# Mutations in a nanobody modelled against a cyclic nucleotide-binding domain-containing protein

The target is a cyclic nucleotide-binding domain-containing protein from Bacteroidota.

Target sequence: MERLIDKLLNLRTAEKHLVDCLLDIFVPKVFEKGLLVSTPEYSFPVIYFIEHGLVRGYFVSGQEQHTAWIMESGFFLPSAGFFTGDLSIEYIGFLKESRGFALNLAKADELARKEPRLYRMLLEIYEESLHAGKERELMLRISNAADRYLYFKRHHPKLIYLPIHDILASILNIESKYLYRIKRLYR

Starting nanobody, numbered sequentially along the chain: QVQLVESGGGMVQPGGSLRLSCAASGFTFDPILESWVRRAPGKGPEWVSYILVKSGEKIYADSVKGRFTISRDNAKNTLYLQMNSLKPEDTALYYCARYVPKDGEVVIYWGQGTQVTVSS

Backbone model:
């Protein structure tokens, strides 16, 4: 819980009593390797926080999986449907056993009836997610593959060293063999 | 009242095949998702395969892609896992899981498991 507490207290909209209220309704979870928490046919209205793990979002086109994002720690939520019930094209699944917390919408709404300023904290979490998604979109507009790799390396240095070469190649939209060559050139 | 019963496990040599079945009974609501999960000796559970009930879309762990096939028979309310080219590392207790939406959340139902042992 230490990383969740730190993350909540560092939100600009945080107030100590609101953080305490949120911590009371976050439920501890263990996520087994391969678990899916979101699919195009099914999504929970849940905000997740991962303290230790490896989780990714991806979509399927033909017989291929295309990884959009990966994270070791932090907040994630379905790209759509937390408030509206809409479905997303995104699968969200765990690449290894992970530990964290889950906050469902019904409990957040119940708390927010007493503490409406809580929604500002939830909106800040959403804004961070939107910004991260936009940054990834802009990275993919860099036409040179080596420049995309260098951009990613500067902005996500922890992720570049994970043993996830094929997933990294997918995130960067770089052919896997070519990514090995790029890695050798730009260690 | 609700029940998932796995069968089809056993001992087989490397390179062999097995077909697991999971018969479902007593469910009032249709599932949205079904899966096979395995627990190898000394390890935590690992999701092996999913099938999306509406579309029939199938998802596999990398360790089993091209060797295992998940399928459903809606008329028999039965989930299957065809396992080909079995390896010693496939040795595990195999469970089926059924995901059923109830009152704004999903309940996961588990079977008792069927043992698969791959050895010479």

All structures are computed, and each effect reflects a prediction model's assessment of the interface rather than a measurement.

## 1. p.Ser55Thr and p.Glu57Thr

In the starting binder's CDR2, Ser55 hydrogen-bonds to target Glu41 through both backbone and side chain, while Glu57 only grazes target Val60 and Tyr91. With threonine at both positions, predicted binding is reduced, so the starting design remains the current lead. The variant has no reliable pose, and the effects of the two mutations cannot be separated here.

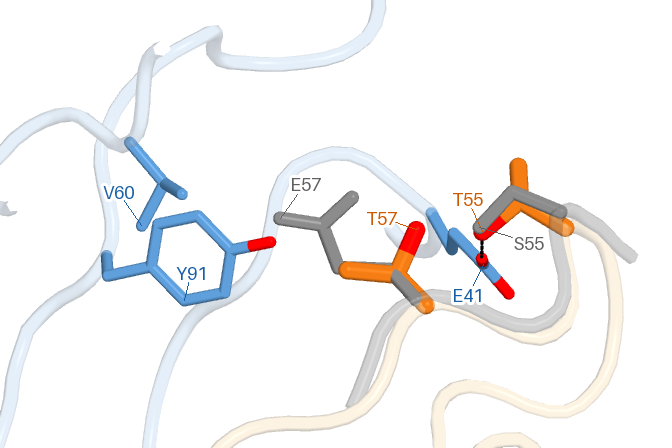
Mutations p.Ser55Thr and p.Glu57Thr are shown with old side chains in gray, new ones in orange, and target Glu41, Val60 and Tyr91 in blue. Dashes in these pictures mark polar contacts in a single prediction; the discussion ignores those that don't recur across predictions.

## 2. p.Tyr50Leu and p.Ser55Tyr

Binder Tyr50, in CDR2, hydrogen-bonds to the backbone of target Gly34 and Leu36 and rests against Leu35 and Leu36. It becomes leucine, while binder Ser55, the partner of target Glu41, becomes tyrosine. The variant is a far poorer predicted binder and cannot be placed with confidence. Lost hydrogen bonds at position 50, crowding at position 55, or both could be responsible.

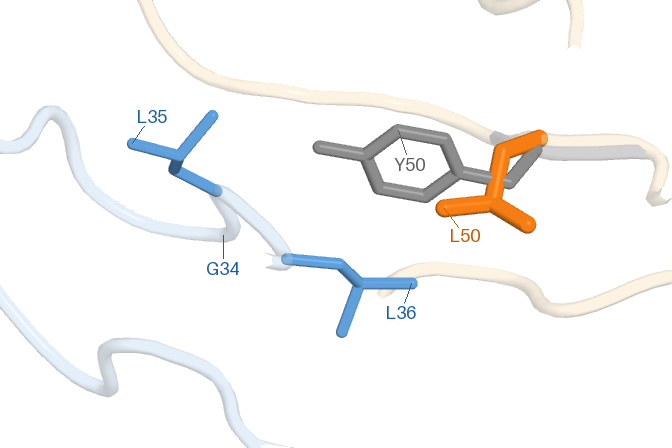
Mutation p.Tyr50Leu is overlaid on the earlier design's pose beside target Gly34, Leu35 and Leu36.

## 3. p.Leu52Asn

Binder Leu52, in CDR2, lies against target Thr39, Glu41 and Tyr91. Asparagine here is predicted to diminish binding greatly. No dependable pose emerges, but since the two side chains are similar in size, a polar amide probably suits this spot less well than a hydrocarbon.

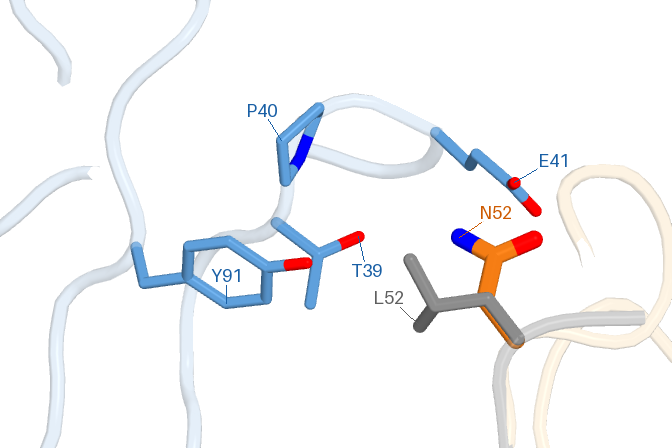
Mutation p.Leu52Asn is overlaid on the earlier design's pose with target Thr39, Pro40, Glu41 and Tyr91.

## 4. p.Tyr50Ile

Isoleucine replaces binder Tyr50, which contacts the target loop from Gly34 to Leu36. Predicted binding is sharply reduced. The pose is uncertain, but isoleucine has neither a flat ring nor a hydroxyl and presumably cannot engage the loop as tyrosine does.

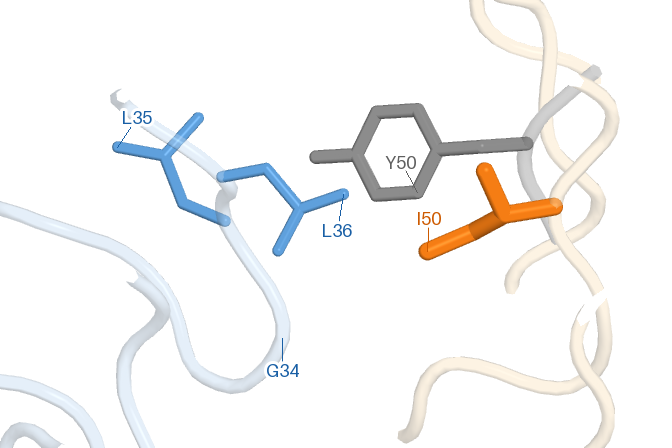
Mutation p.Tyr50Ile is shown with target Gly34, Leu35 and Leu36.

## 5. p.Tyr50Leu

Binder Tyr50, bonded to the backbone of target Gly34 and Leu36, again becomes leucine, this time with Ser55 intact. The result is a much poorer predicted binder, with no trustworthy pose. This mutation alone therefore suffices for a loss like that in trial 2, suggesting that the site needs more than hydrophobic bulk.

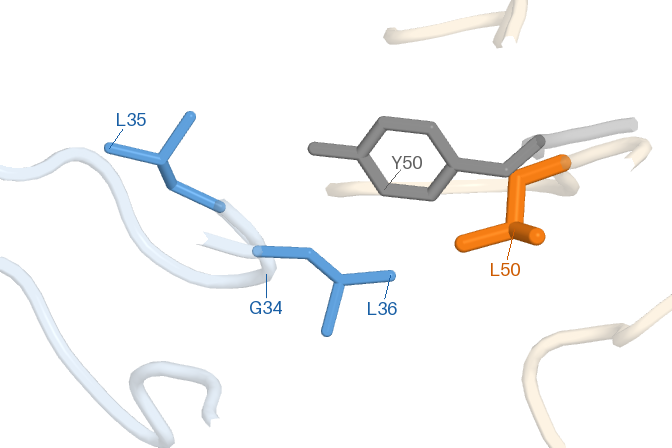
Mutation p.Tyr50Leu appears beside target Gly34, Leu35 and Leu36.

## 6. p.Pro101Ile and p.Val106Pro

Both mutations lie in the binder's CDR3, where Pro101 has no consistent target contact and Val106 touches target Tyr42 and Phe44. Predicted binding is improved, and the variant becomes the current lead. Binder Ile101 now meets target Tyr42, while Pro106 sits against target Phe44. Giving each aromatic ring its own nonpolar partner may help, as may relocating the loop's rigid proline, but neither mutation can be credited alone.

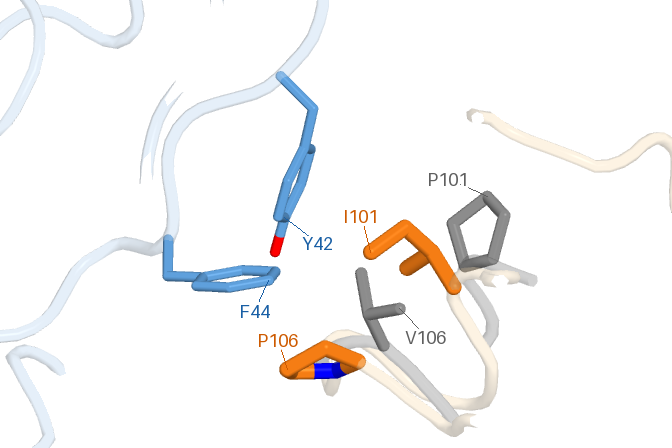
Mutations p.Pro101Ile and p.Val106Pro are shown with target Tyr42 and Phe44.

## 7. p.Ile32Thr and p.Pro106Ile

Binder Ile32, in CDR1, contacts target Tyr42, and binder Pro106 contacts target Phe44. Changing them to threonine and isoleucine, respectively, is predicted to diminish binding. Both new residues keep those partners, but framework Glu46 loses contact with target Lys33. The binder may sit somewhat differently, through either mutation or both.

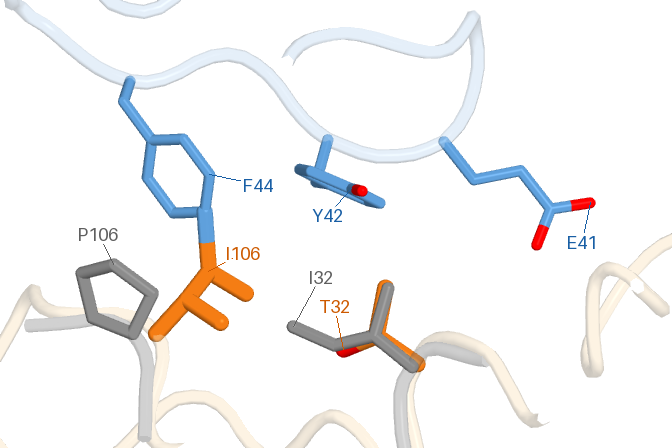
Mutations p.Ile32Thr and p.Pro106Ile appear with target Glu41, Tyr42 and Phe44.

## 8. p.Tyr99Thr

Binder Tyr99, in CDR3, makes only glancing contact with target Leu35 and Leu36. Threonine gives a better predicted binder, which becomes the current lead. Thr99 has no persistent target contact, so direct interactions do not explain the gain. Removing a bulky, little-used ring may let neighboring residues settle.

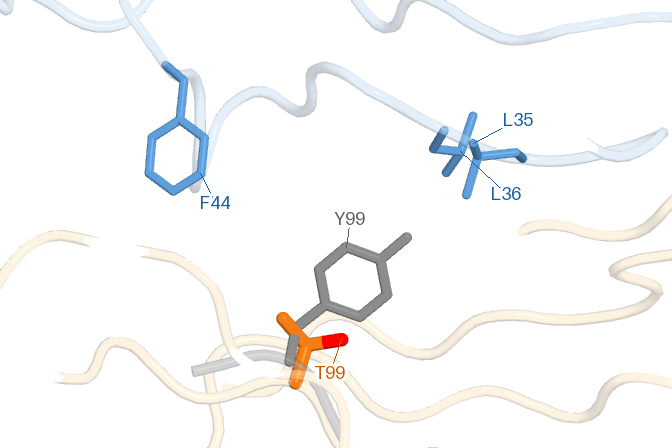
Mutation p.Tyr99Thr is shown near target Leu35, Leu36 and Phe44.

## 9. p.Tyr50Glu

In the current lead, Tyr50 hydrogen-bonds to the backbone of target Gly34 and Leu36 and leans on Leu36. With glutamate, predicted binding is greatly reduced, and no reliable pose is found. The likely costs are losing the ring and its hydroxyl donor and placing a charge beside nonpolar leucines.

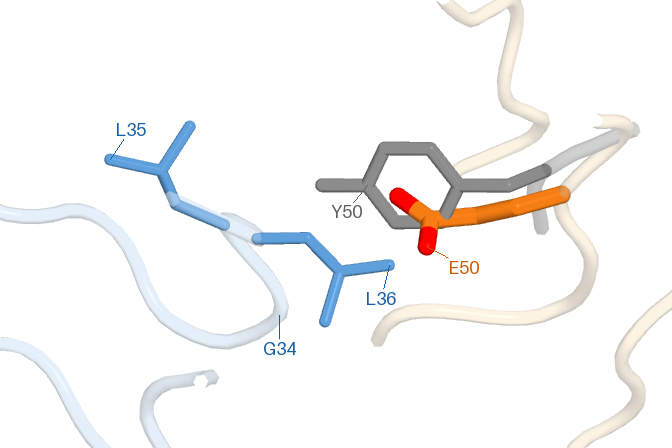
Mutation p.Tyr50Glu is drawn with target Gly34, Leu35 and Leu36.

## 10. p.Pro106Phe

Phenylalanine replaces binder Pro106, which rests on target Phe44. The variant is a poorer predicted binder. Phe106 reaches both target Tyr42 and Phe44, so the loss does not reflect missing contact. Proline's compact ring and constrained backbone may matter more than added surface.

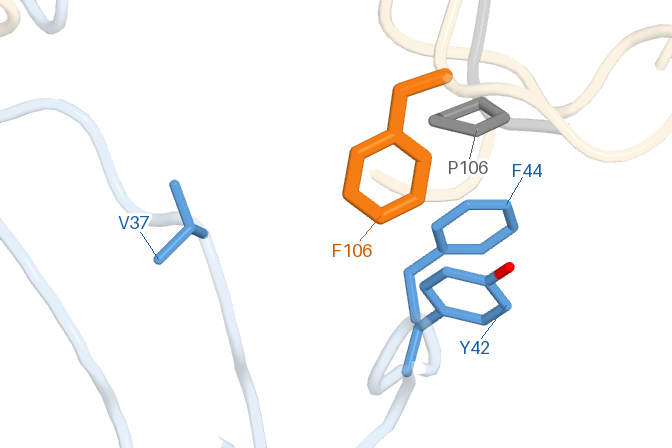
Mutation p.Pro106Phe appears with target Val37, Tyr42 and Phe44.

## 11. p.Ile32Gly

This mutation removes the binder's Ile32 side chain, which touches target Tyr42. It is predicted to boost binding and is carried into the current lead. Gly32 merely brushes target Glu41, but contacts appear elsewhere: binder Leu33 meets target Thr39, binder Thr99 meets target Tyr42, and the backbone of binder Val53 hydrogen-bonds to target Glu41. Glycine's small size or flexibility plausibly lets the surrounding loops fit more closely.

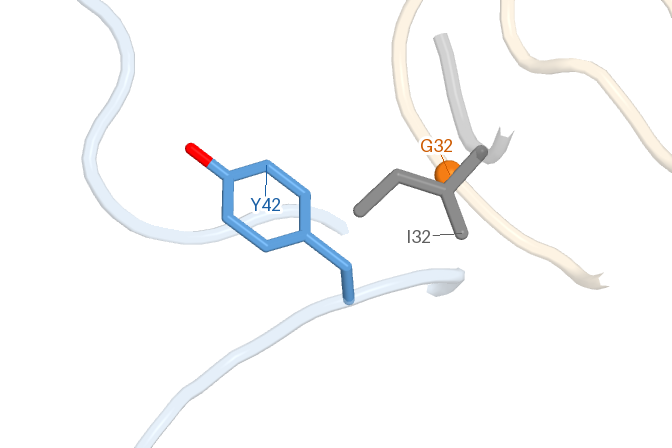
Mutation p.Ile32Gly is shown beside target Tyr42.

## 12. p.Ser55Thr

Binder Ser55, with its backbone and side-chain hydrogen bonds to target Glu41, becomes threonine on its own. Predicted binding is essentially unchanged, and the current lead keeps serine. Thr55 preserves the bonds and adds packing against Glu41, so either small hydroxyl residue seems adequate. This points toward p.Glu57Thr as the liability in trial 1, although the background differs.

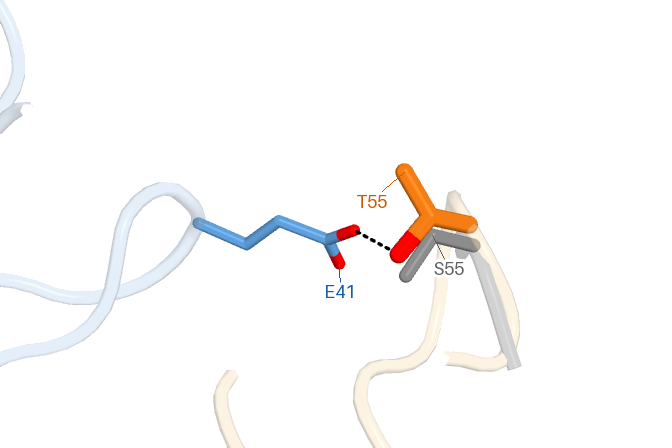
Mutation p.Ser55Thr is drawn with target Glu41.

## 13. p.Leu52Gly

Binder Leu52 now lies against target Glu41 and Tyr91. Predicted binding is reduced when glycine takes its place. Gly52 retains only marginal contact with Glu41 and none with Tyr91, probably leaving a gap where leucine provides nonpolar packing.

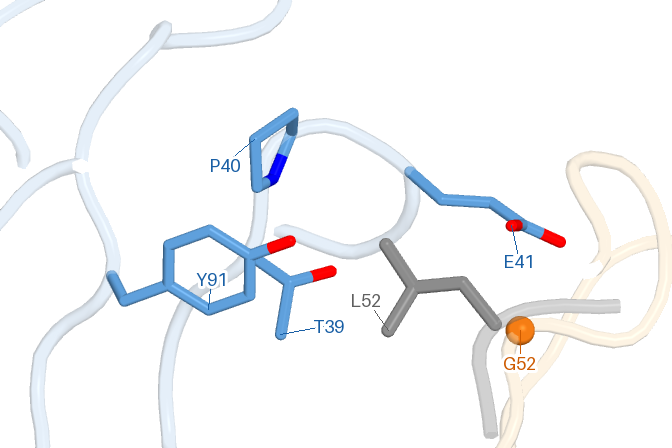
Mutation p.Leu52Gly appears with target Thr39, Pro40, Glu41 and Tyr91.

## 14. p.Pro106Ile

Binder Pro106, the partner of target Phe44, becomes isoleucine with no accompanying mutation. This is predicted to diminish binding substantially. Ile106 still touches Phe44, and the backbone of binder Gly104 gains a hydrogen bond to target Asn104. These contacts do not account for the loss, which may instead reflect a role for proline in shaping CDR3.

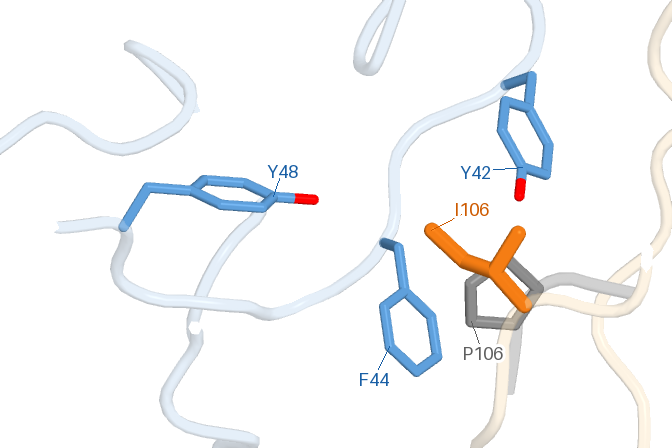
Mutation p.Pro106Ile is shown with target Tyr42, Phe44 and Tyr48.

## 15. p.Ile59Met

Binder Ile59, in CDR2, sits against Tyr91 on a target strand. Methionine yields a far poorer predicted binder. Met59 contacts target Val60 and Gln65 instead, and the pose shifts. Binder Tyr50 now touches target Tyr91, binder Lys65 hydrogen-bonds to the backbone of target Gln63, and binder Glu105 forms a salt bridge with target Lys29.

In exchange, binder Leu33 and Pro45 part from target Thr39 and Glu32, respectively, and the backbone hydrogen bond between binder Trp47 and target Lys33 disappears. The longer, more flexible side chain seems to favor an arrangement whose new contacts do not repay those lost.

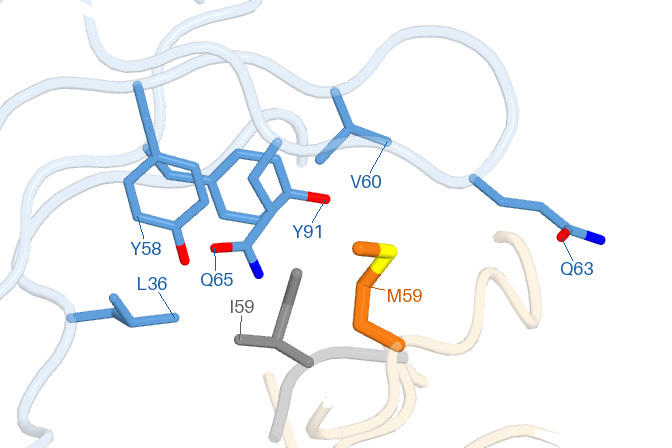
Mutation p.Ile59Met is drawn with target Leu36, Tyr58, Val60, Gln63, Gln65 and Tyr91.

## 16. p.Tyr50Ile

This mutation is repeated in the current lead, where Tyr50 bonds to the backbone of target Gly34 and Leu36 and contacts Leu35 and Leu36. Predicted binding is strongly reduced. Ile50 keeps only the packing against Leu36, while binder Leu33 and Glu57 lose target Thr39 and Val60, respectively. The gains in CDR1 and CDR3 apparently cannot offset the loss of tyrosine's ring and hydrogen bonds.

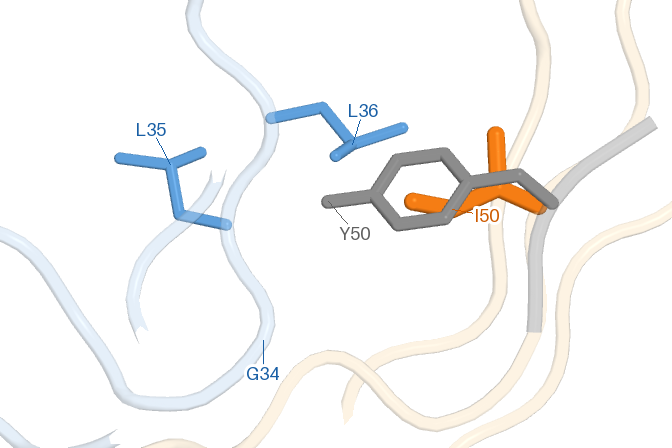
Mutation p.Tyr50Ile appears next to target Gly34, Leu35 and Leu36.

## 17. p.Pro106Tyr

Tyrosine takes the place of binder Pro106 beside target Phe44. The variant is a much poorer predicted binder. Tyr106 spreads across target Leu35, Val37 and Phe44, binder Leu33 gains target Leu36, and the backbone of binder Gly104 bonds to target Asn104. However, binder Trp47 and Tyr50 lose their hydrogen bonds to the backbone of target Lys33 and Leu36, respectively. Besides removing proline's constraint, the large ring may disturb the fit along this target loop.

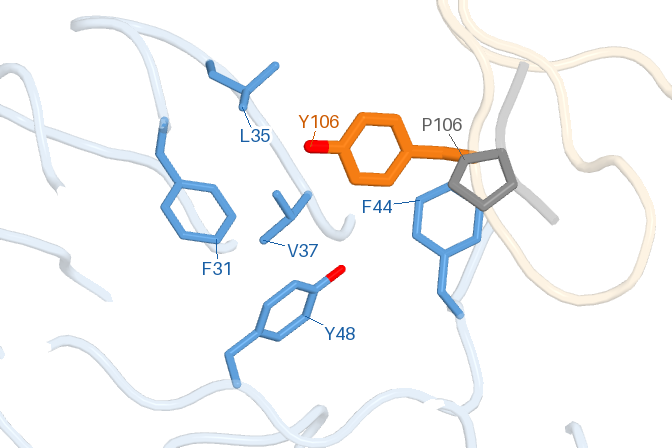
Mutation p.Pro106Tyr is shown with target Phe31, Leu35, Val37, Phe44 and Tyr48.

## 18. p.Leu52Phe

Binder Leu52, in contact with target Glu41 and Tyr91, becomes phenylalanine. The mutation is predicted to diminish binding. Phe52 keeps both partners and adds target Thr39, but binder Leu33 loses Thr39, and binder Val53 and Lys54 lose their backbone hydrogen bonds to Glu41. The larger ring probably holds CDR2 away from that glutamate.

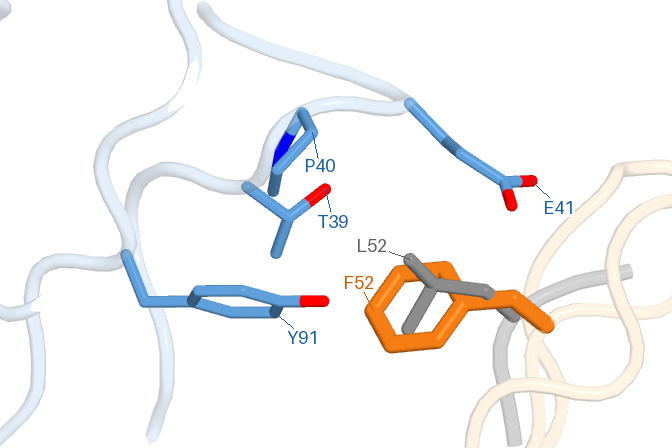
Mutation p.Leu52Phe is drawn with target Thr39, Pro40, Glu41 and Tyr91.

## Best design and what the predictions favor

The best design is the lead from trial 11, carrying p.Ile32Gly, p.Tyr99Thr, p.Pro101Ile and p.Val106Pro. It is a far better predicted binder than the starting nanobody, and its interface is modelled with moderate confidence.

Final sequence: QVQLVESGGGMVQPGGSLRLSCAASGFTFDPGLESWVRRAPGKGPEWVSYILVKSGEKIYADSVKGRFTISRDNAKNTLYLQMNSLKPEDTALYYCARTVIKDGEPVIYWGQGTQVTVSS

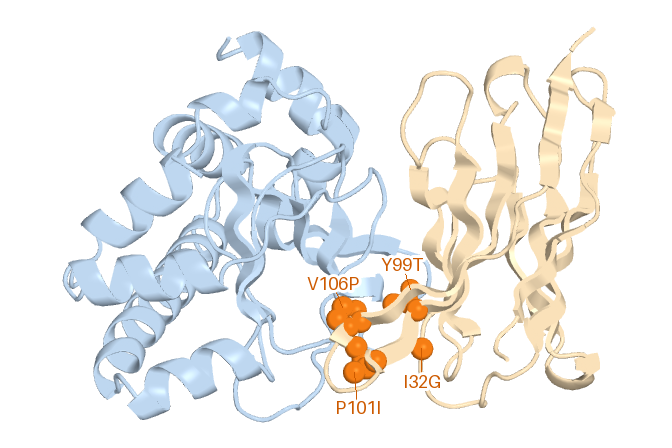
The final complex is shown with the target in pale blue, the binder in pale orange, and side chains that differ from the start as orange spheres.

The predictions favor a binder that engages two target loop segments. Along target Glu32 to Leu36, they favor tyrosine at binder position 50, combining ring packing with hydrogen bonds to the target backbone. Leucine, isoleucine and glutamate there all greatly reduce predicted binding. Framework Pro45, Glu46 and Trp47 also line this segment, although no trial varies them.

Along target Thr39 to Phe44, Glu41 takes hydrogen bonds from the backbone of binder residues 53 to 55 and from serine or threonine at 55. Nearby, medium-sized, branched hydrophobic residues are preferred against target Tyr91: leucine at binder position 52 over glycine, asparagine or phenylalanine, and isoleucine at 59 over methionine. Binder Leu33, Thr99 and Ile101 surround target Tyr42, while target Phe44 is best matched by proline at 106 rather than isoleucine or an aromatic residue.

At binder positions 32 and 99, the smaller glycine and threonine are favored over isoleucine and tyrosine. Overall, the predictions argue against larger side chains that gain local contact at the expense of the backbone hydrogen bonds joining the binder to these target loops.